# Mutating a helical minibinder against HI_1603

A tryptophan, flanked by other hydrophobic side chains and by arginines and lysines, marked the largely helical binding site on the UPF0111 protein HI_1603 from Haemophilus influenzae. All structures here were computed, so every effect on binding is a prediction rather than a measurement.

Target sequence: MAMNNILGLFAHSPLKPLQKHSEKVTECSDLLIPFFQTTFSKNWEQAEEKRLEISQCEREADSLKREIRLKLPRGLFLPIDRTDLLELVTQQDKLANYAKDIAGRMIGRQFGIPEEMQEEFLHYVKRSLDAIHQAHRVIEEMDKLLETGFKGRELKLVNDMIQELDSIEDDTDQMQIKLRKMLYTIESRYNPIDVMFLYKIIEWVGVLADQAQRVGSRIELMLARS

Starting minibinder, 71 residues: DDTEEEDEEIDRENREMFRSMDEQFEEVKGSSPDAVDQLLRKIMQQFDDNFEDTPRRREERDERRERRERR

Structure prediction before any mutation:
């Protein structure tokens, strides 16, 4: 049900583009799953095709970010600060940027995850993407916050959803540790440059969860100031 | 627009970075363990620099675009 005053009208308008951007960012990041799967099969032609899909998706997210930054009204009538919304969109867009960059560096090096590590690595990617999906769910739930005036049960629910990001980030930290231990036990079989690259890939995937947590923290701060 | 040109430039730079790393490793492999360790530390720094540079370039591009569009 729409809000019944000027706040309701503005709340639906500026949040909708933000939510569409978040959806595109999530879509972009999700493509990392099929991307890494093509690298497991060492099909670098198909991996490049998936990387190009990620790049196109990231350009679409970038385009939405540009429209939001240009068209968000000045002298805004929202209960949320204009500067906060612009910063949130910027932080959210970094998720798509990181996904594109991870895929691009994989294509640049064309060295695949060792078979022994592939199952655990894919679980790690999926759990890191869970953080992005959780941040997206928080952003989708913000409509209800505006409808209820940032109060009561809905504010608590959203704050609990934001705190779930801490749990997901803890999980990805543990999975990163496990993957690094696995790599350490087999690293002598590989060229040291490839080993360094693998340690960085593991680190770069973890940045996705870190960044999703930062998006959640940004929203938490915005809600505390409202 | 200039996003595609920037993407192509980044792709070229990534390829050159990796080629350079391979060339440097070929030069020092079989040398002292200290020389290899020093190269590997340099390589990790190159990865870190590359990681920091890409977001910064995007921020600079975004600022240029906004100045043009806002006049």
């Amino acid at each position: 049900m729409a809000m019944n005053n000027i706040l309701g009208l503005f709340a639906h308008s500026p949040l909708k583009p933000l939510q569409k951007h978040s959806e595109k960012v999530t879509e972009c990041s999700d493509l990392l799953i099929p991307f890494f799967q093509t690298t497991f099969s060492k099909n670098w032609e198909q991996a490049e095709e998936k990387r190009l899909e990620i790049s196109q998706c990231e350009r679409e997210a970038d385009s939405l970010k540009r429209e939001i930054r240009l068209k968000l009204p000045r002298g805004l009538f929202l209960p949320i600060d204009r500067t906060d919304l612009l910063e949130l969109v910027t932080q959210q867009d970094k998720l798509a940027n990181y996904a594109k960059d991870i895929a691009g560096r994989m294509i640049g090096r064309q060295f695949g995850i060792p078979e022994e590590m592939q199952e655990e690595f894919l679980h790690y990617v999926k759990r890191s993407l869970d953080a992005i999906h959780q941040a997206h769910r928080v952003i989708e739930e913000m409509d209800k916050l505006l409808e209820t005036g940032f109060k009561g049960r809905e504010l608590k629910l959203v704050n609990d959803m934001i705190q779930e990001l801490d749990s997901i980030e803890d999980d990805t930290d543990q999975m990163q540790i496990k993957l690094r231990k696995m790599l350490y036990t087999i690293e002598s079989r590989y060229n040291p440059i490839d080993v360094m690259f693998l340690y960085k890939i593991i680190e770069w995937v973890g940045v996705l969860a870190d960044q999703a947590q930062r998006v959640g923290s940004r929203i938490e701060l915005m809600l505390a100031r409202s | 627009d200039d996003t595609e040109e920037e993407d192509e430039e980044i792709d070229r730079e990534n390829r050159e970075m990796f080629r350079s790393m391979d060339e440097q490793f070929e030069e020092v492999k079989g040398s002292s363990p200290d020389a290899v360790d020093q190269l590997l530390r340099k390589i990790m720094q190159q990865f870190d620099d590359n990681f920091e540079d890409t977001p910064r370039r995007r921020e600079e591009r975004d600022e240029r675009r906004e100045r043009r569009e806002r006049r």

The binder laid two helices across the site. Its Phe18, Phe25, Leu40, Ile43, Met44, Phe47 and Phe51 covered a patch running from target Pro192 to Trp204 and Tyr98. Charged side chains near the binder's ends faced a polar stretch that included target Arg59, Asp62 and Arg66. At each step, a script introduced several mutations together into the working design, the best binder so far.

1. The mutations p.Phe18Tyr and p.Phe47Leu were predicted to improve binding slightly, and both were kept. Tyr18 held the old ring's place against target Gly108, Arg109 and Phe197. The smaller Leu47 gave up target Met196 and Phe197 but stayed against Lys200 and Trp204, suggesting that this position did not need a ring.

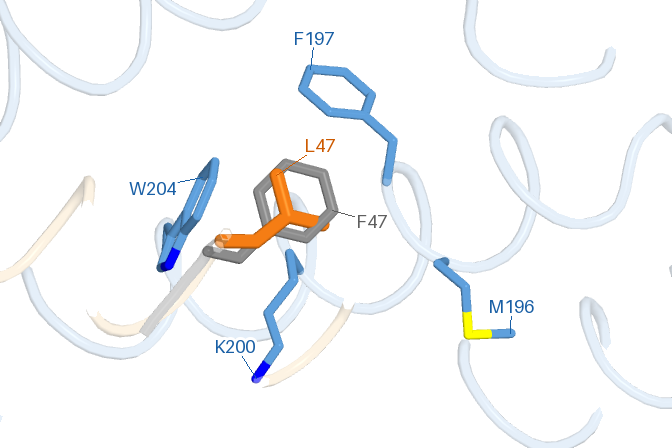
The p.Phe47Leu site, with the old side chain gray, the new one orange, and target Met196, Phe197, Lys200 and Trp204 blue. The close-ups each come from a single predicted structure, whose polar contacts are dashed; the text counts only contacts that most of the models share.

2. With p.Asn14Glu, p.Arg58His and p.Arg65Tyr, the design ranked far lower and was discarded. Glu14 gained a salt bridge to target Arg105, but His58 lost those to target Glu58 and Asp101, and Tyr65 lost the one to target Asp62. Removing positive charge opposite these acids probably outweighed the gain.

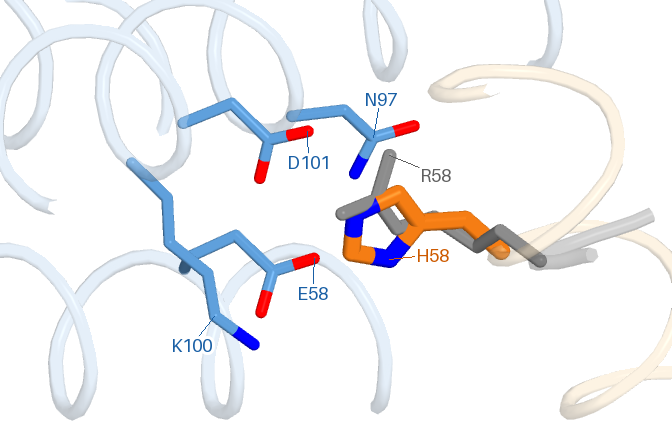
Binder p.Arg58His beside target Glu58, Asn97, Lys100 and Asp101.

3. Together, p.Asp22Glu, p.Thr54Lys and p.Glu66Tyr were predicted to impair binding greatly. Glu22 still paired with target Arg109. Lys54 formed a salt bridge with target Asp101, but put a positive charge beside Arg105, to which the threonine had hydrogen-bonded. Tyr66 lost the bridge to target Arg69. Either electrostatic change could have been costly, and the set was dropped.

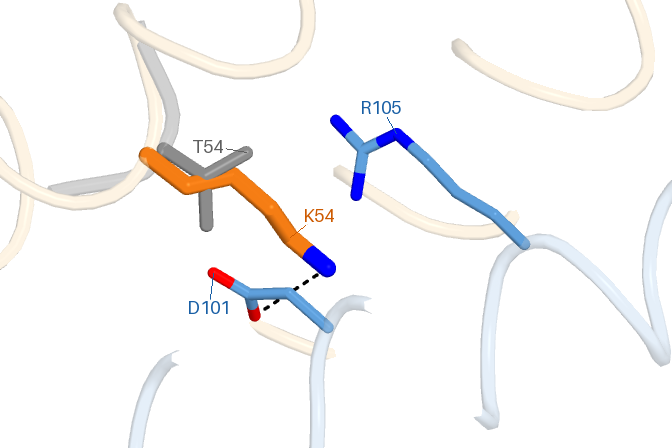
Binder p.Thr54Lys with target Asp101 and Arg105.

4. The variant carrying p.Met44Trp, p.Phe51Ile and p.Arg58His ranked far lower than the working design. Phe51 had spanned target Tyr98, Asp101, Ile102, Arg105 and Trp204, whereas the shorter, branched isoleucine reached only Glu203 and Trp204. His58 again forfeited the arginine's salt bridges. Trp44 added target Tyr199, apparently too little to compensate.

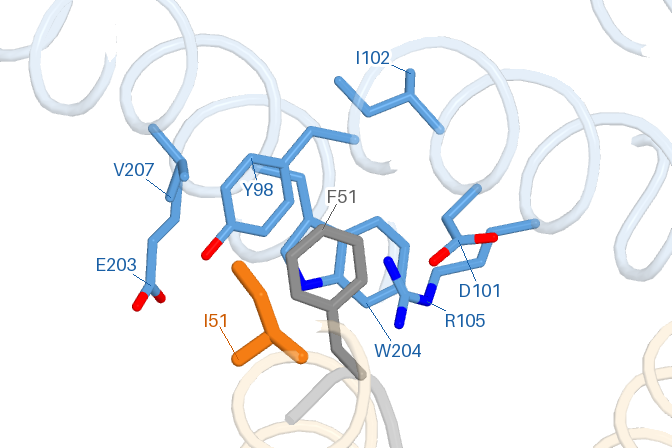
Binder p.Phe51Ile among target Tyr98, Ile102, Glu203 and Trp204.

5. Introducing p.Tyr18Met and p.Phe25Tyr left the ranking about the same, so neither was retained. Met18 lost target Gly108 but kept Arg109 and Phe197, adding a backbone hydrogen bond with Arg109. Tyr25 covered target Pro192 and Ile193 as phenylalanine had. Both seemed to be adequate substitutes.

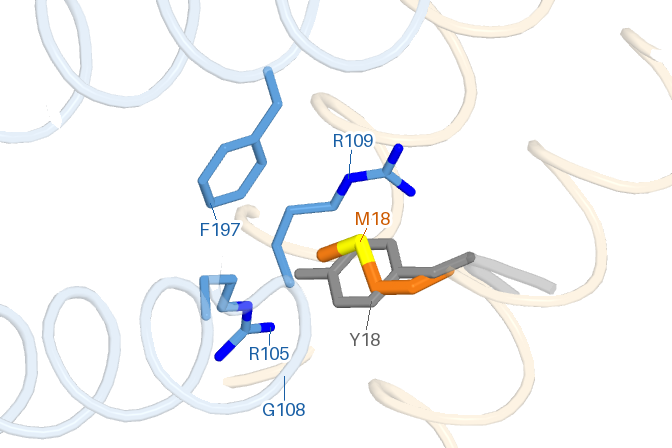
Binder p.Tyr18Met near target Gly108, Arg109 and Phe197.

6. Pairing p.Phe25Tyr with p.Phe51Trp ranked slightly higher and gave a new working design. Tyr25 now also touched target Asn191, and Trp51 kept the phenylalanine's partners while reaching target Val207. Broader aromatic coverage may have helped, although neither mutation could be credited alone.

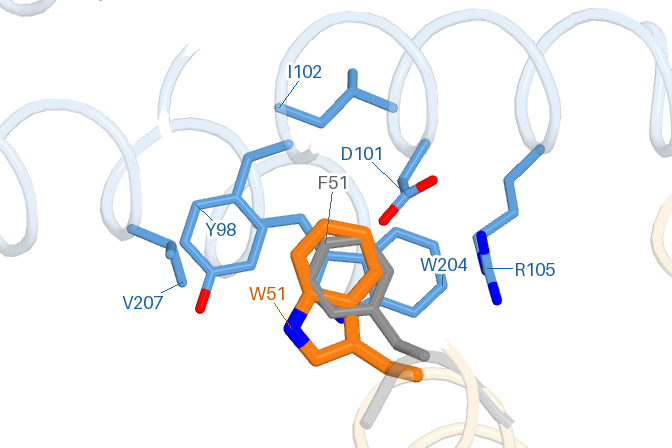
Binder p.Phe51Trp among target Tyr98, Ile102, Trp204 and Val207.

7. The combination of p.Asp11Ile and p.Arg58Asn was predicted to impair binding and was rejected. Ile11 rested against target Arg51 and Gly104 without the former salt bridge to Arg51. Asn58 offered target Asp101 a hydrogen bond in place of a charge pair. Neutral contacts apparently did not make up for the ionic ones.

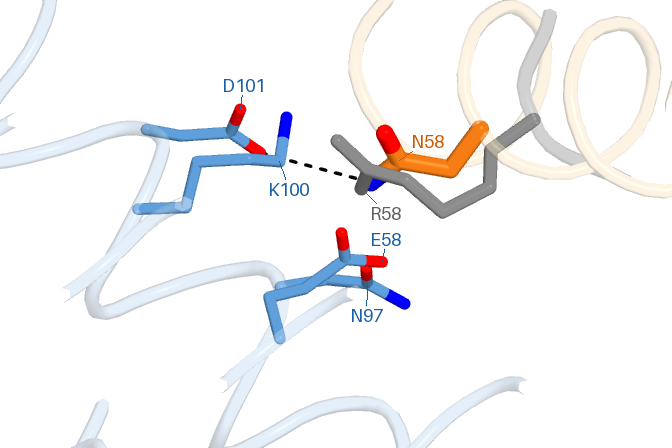
Binder p.Arg58Asn beside target Asn97, Lys100 and Asp101.

8. After p.Asn14Phe, p.Tyr18Met and p.Glu69Asp, predicted binding was essentially unchanged, and the working design stood. Asn14 had only grazed target Arg105, while Phe14 lay against Arg105, Gly108 and Phe197. Met18 again let go of target Gly108, and Asp69 preserved the bridge to target Arg66. The added packing brought no evident net benefit.

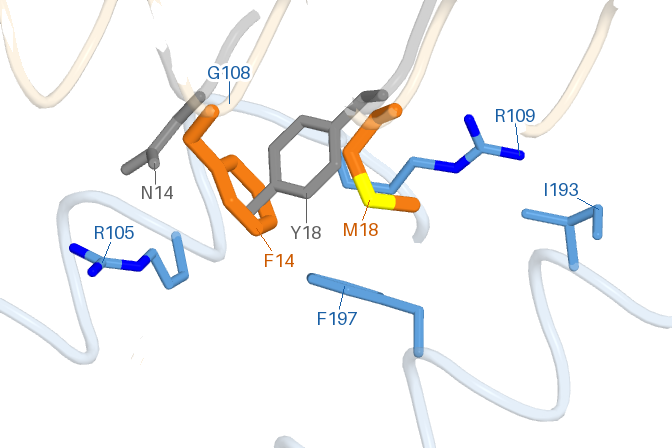
Binder p.Tyr18Met and p.Asn14Phe near target Arg105, Gly108, Arg109 and Phe197.

9. With p.Asp62Gln and p.Glu69Tyr, the binder ranked lower, and both were discarded. Gln62 relieved a like-charge approach to target Asp62 but sacrificed the salt bridge to target Lys65. Tyr69 kept target Leu70 and lost the bridge to Arg66. This basic stretch seemed to prefer acidic partners.

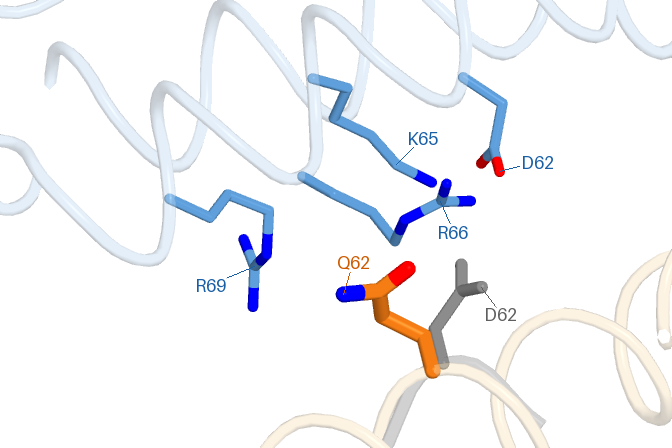
Binder p.Asp62Gln with target Asp62, Lys65, Arg66 and Arg69.

10. The mutations p.Tyr18Gln, p.Met21Val and p.Arg70Met were predicted to impair binding and were not kept. Gln18 stayed on target Gly108 and Phe197 and hydrogen-bonded to the Arg109 backbone. Val21 met target Ile193 more fully, and Met70 retained target Leu70. These contacts did not explain the decline, although binder Asp11 also lost its bridge to target Arg51.

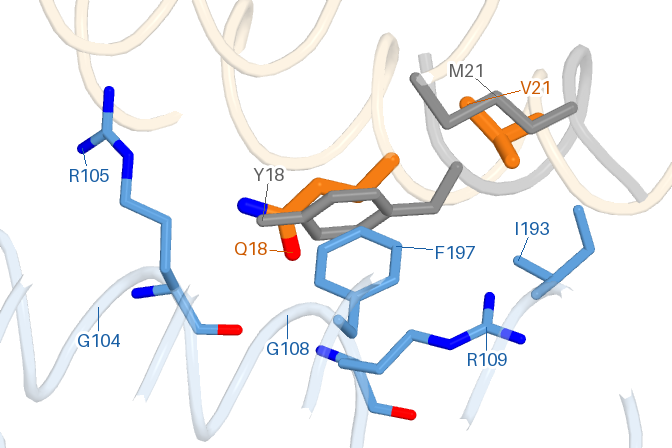
Binder p.Tyr18Gln and p.Met21Val near target Arg109, Ile193 and Phe197.

11. A step combining p.Glu6Leu with the reversion p.Trp51Phe ranked about level, leaving Trp51 in place. Binder position 6 had no lasting target contact in either form. Phe51 lost only target Val207, which suggested that either aromatic ring served and that tryptophan's extra reach mattered little.

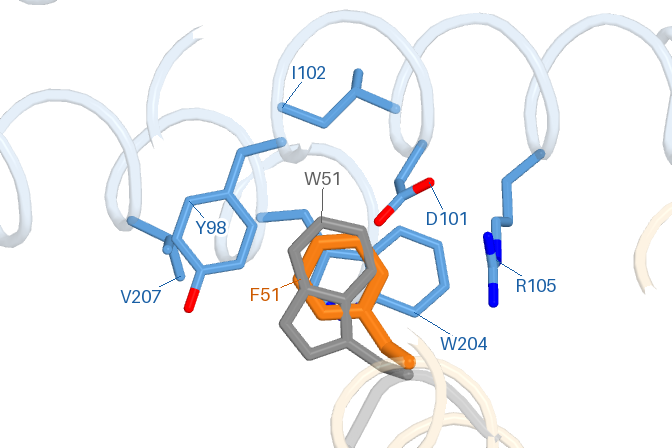
Binder p.Trp51Phe among target Tyr98, Ile102, Trp204 and Val207.

12. Two isoleucines, p.Tyr18Ile and p.Trp51Ile, were predicted to impair binding severely and were rejected. Ile18 kept the tyrosine's partners and added target Arg105, but Ile51 retained only target Trp204. As in step 4, losing the broad ring at binder position 51 was a likely cause, though it was never tested alone.

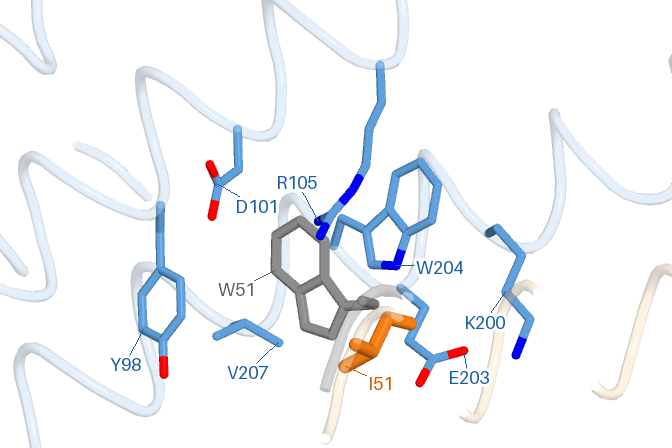
Binder p.Trp51Ile among target Tyr98, Asp101, Arg105 and Trp204.

13. The set p.Asp7Tyr, p.Ile43Met and p.Arg65Lys ranked lower and was dropped. Tyr7 exchanged a salt bridge with target Lys100 for a hydrogen bond to its backbone, while Met43 added target Met196. Lys65 lost the bridge to target Asp62 yet stayed near Arg66, perhaps keeping the arginine's repulsion without its attraction.

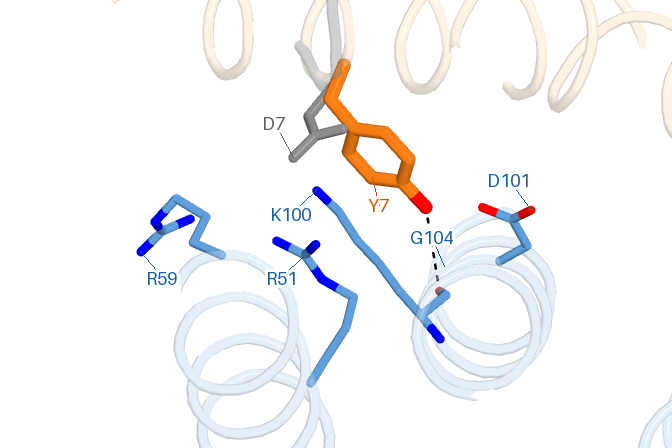
Binder p.Asp7Tyr with target Arg51, Arg59 and Lys100.

14. Making p.Asn14Asp and p.Asp48Gln scarcely moved the ranking, and neither was carried forward. Asp14 gained a salt bridge to target Arg105. Gln48 traded its bridge to target Lys200 for a hydrogen bond and removed a negative charge beside target Glu203. Gains and losses may have cancelled.

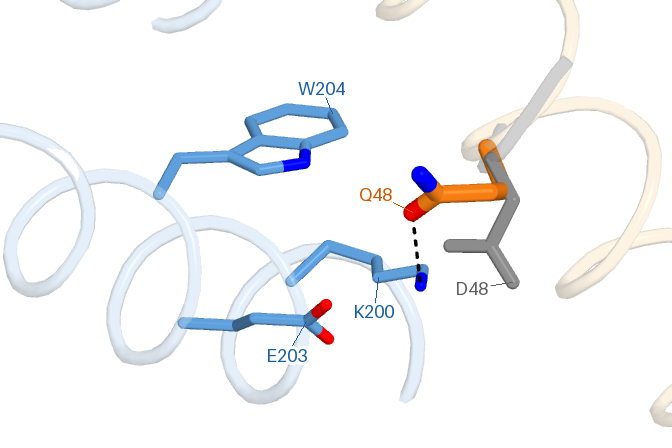
Binder p.Asp48Gln beside target Lys200, Glu203 and Trp204.

15. With p.Asp7Ser and p.Leu40Tyr, predicted binding stayed about the same, as did the choice of working design. Ser7 replaced the salt bridge to target Lys100 with a hydrogen bond, and Tyr40 reached target Met196 as well as Pro192. The charge at binder position 7 seemed dispensable, unless the extra packing masked its loss.

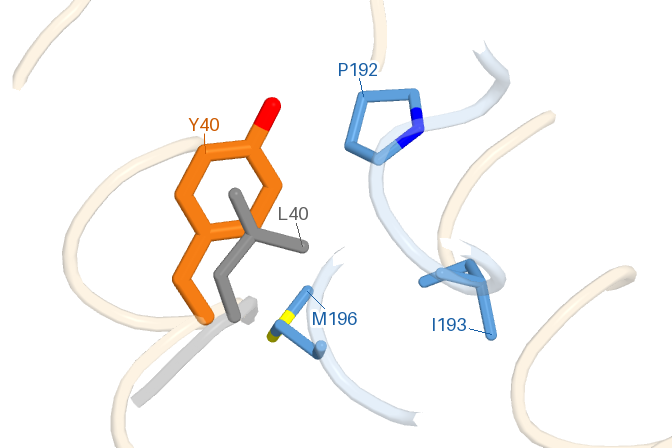
Binder p.Leu40Tyr near target Pro192, Ile193 and Met196.

16. Together, p.Glu8Arg, p.Asp48Ser and p.Pro55Gln were predicted to improve binding and entered the working design. Ser48 swapped the bridge to target Lys200 for a hydrogen bond, without a like charge beside Glu203. Pro55 had only brushed target Tyr98, whereas Gln55 lay against it and hydrogen-bonded to target Asp101. Replacing proline may also have steadied the helix. Binder position 8 made no lasting contact before or after.

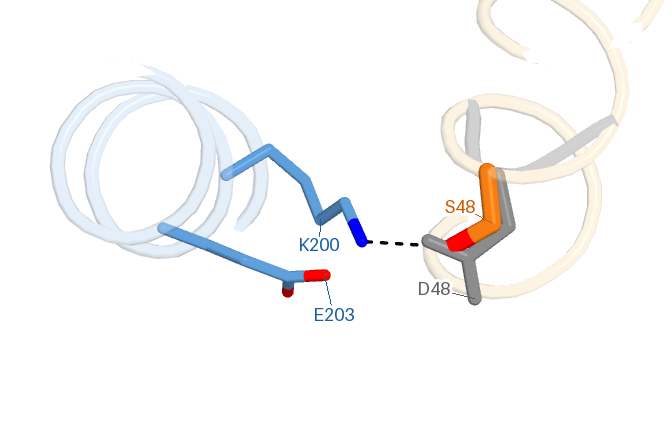
Binder p.Asp48Ser with target Lys200 and Glu203.

17. The variant with p.Leu40Asp, p.Gln55Lys and p.Arg70Trp ranked lower and was set aside. Asp40 lost target Pro192 and placed a carboxylate against Met196, probably a poor match for that nonpolar surface. Lys55 lost the hydrogen bond to target Asp101, and Trp70 left target Arg69 and Leu70 for Arg74. Any of these could have contributed.

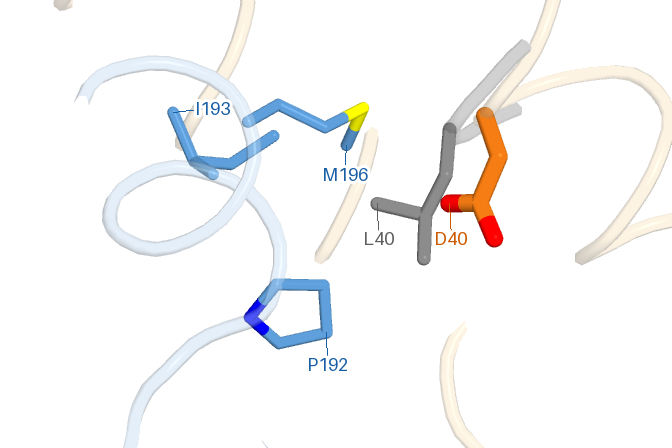
Binder p.Leu40Asp near target Pro192, Ile193 and Met196.

18. Combining p.Asn14Glu and p.Arg65Asn made little difference to the ranking, and neither was adopted. Glu14 again paired with target Arg105. Asn65 lost the bridge to target Asp62 but also shed the repulsion from target Lys65 and Arg66. That trade, or the new bridge, may have evened things out.

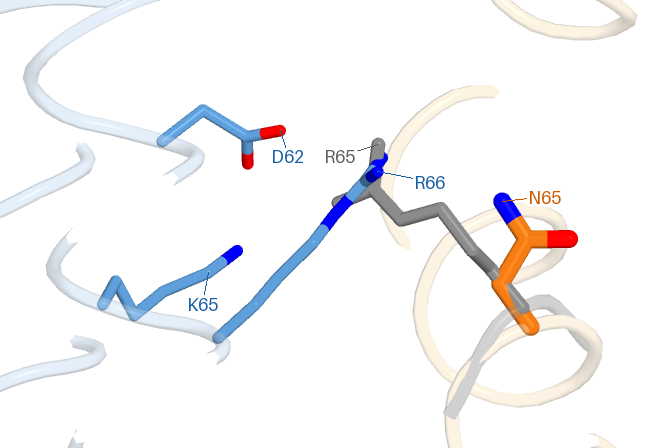
Binder p.Arg65Asn with target Asp62, Lys65 and Arg66.

The best design was the one from step 16, which ranked far higher than the start and had a confidently predicted interface. It carried p.Glu8Arg, p.Phe18Tyr, p.Phe25Tyr, p.Phe47Leu, p.Asp48Ser, p.Phe51Trp and p.Pro55Gln.

Final sequence: DDTEEEDREIDRENREMYRSMDEQYEEVKGSSPDAVDQLLRKIMQQLSDNWEDTQRRREERDERRERRERR

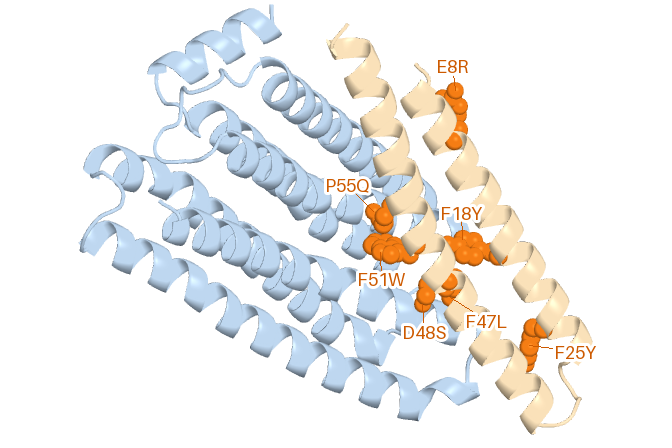
The final complex, with the target pale blue, the binder pale orange, and side chains that differ from the start as orange spheres.

Because mutations came in groups, the preferences of single positions remained inferences. The predictions favored an aromatic ring, phenylalanine or tryptophan, at binder position 51, spanning target Tyr98, Ile102 and Trp204. Hydrophobic or aromatic side chains at binder positions 25, 40, 43, 44 and 47 covered the patch around target Pro192, Ile193 and Met196, while tyrosine or methionine at 18 suited target Phe197. Serine at binder position 48 and glutamine at 55 supplied neutral hydrogen bonds at the edge of that patch.

On the polar surface, the predictions favored complementary charges: binder Arg58 opposite target Asp101, and acids at binder positions 11, 22, 62, 66 and 69 opposite target Arg51, Arg109, Lys65, Arg69 and Arg66, respectively. Binder positions 7 and 65 appeared to tolerate small polar residues, and extra contacts from position 14 brought no clear gain. The changes to avoid, judging by the lower-ranked combinations, were isoleucine at binder position 51, an acid at 40, lysine at 54 beside target Arg105, and the loss of binder Arg58 or of the acids facing the target's basic stretch.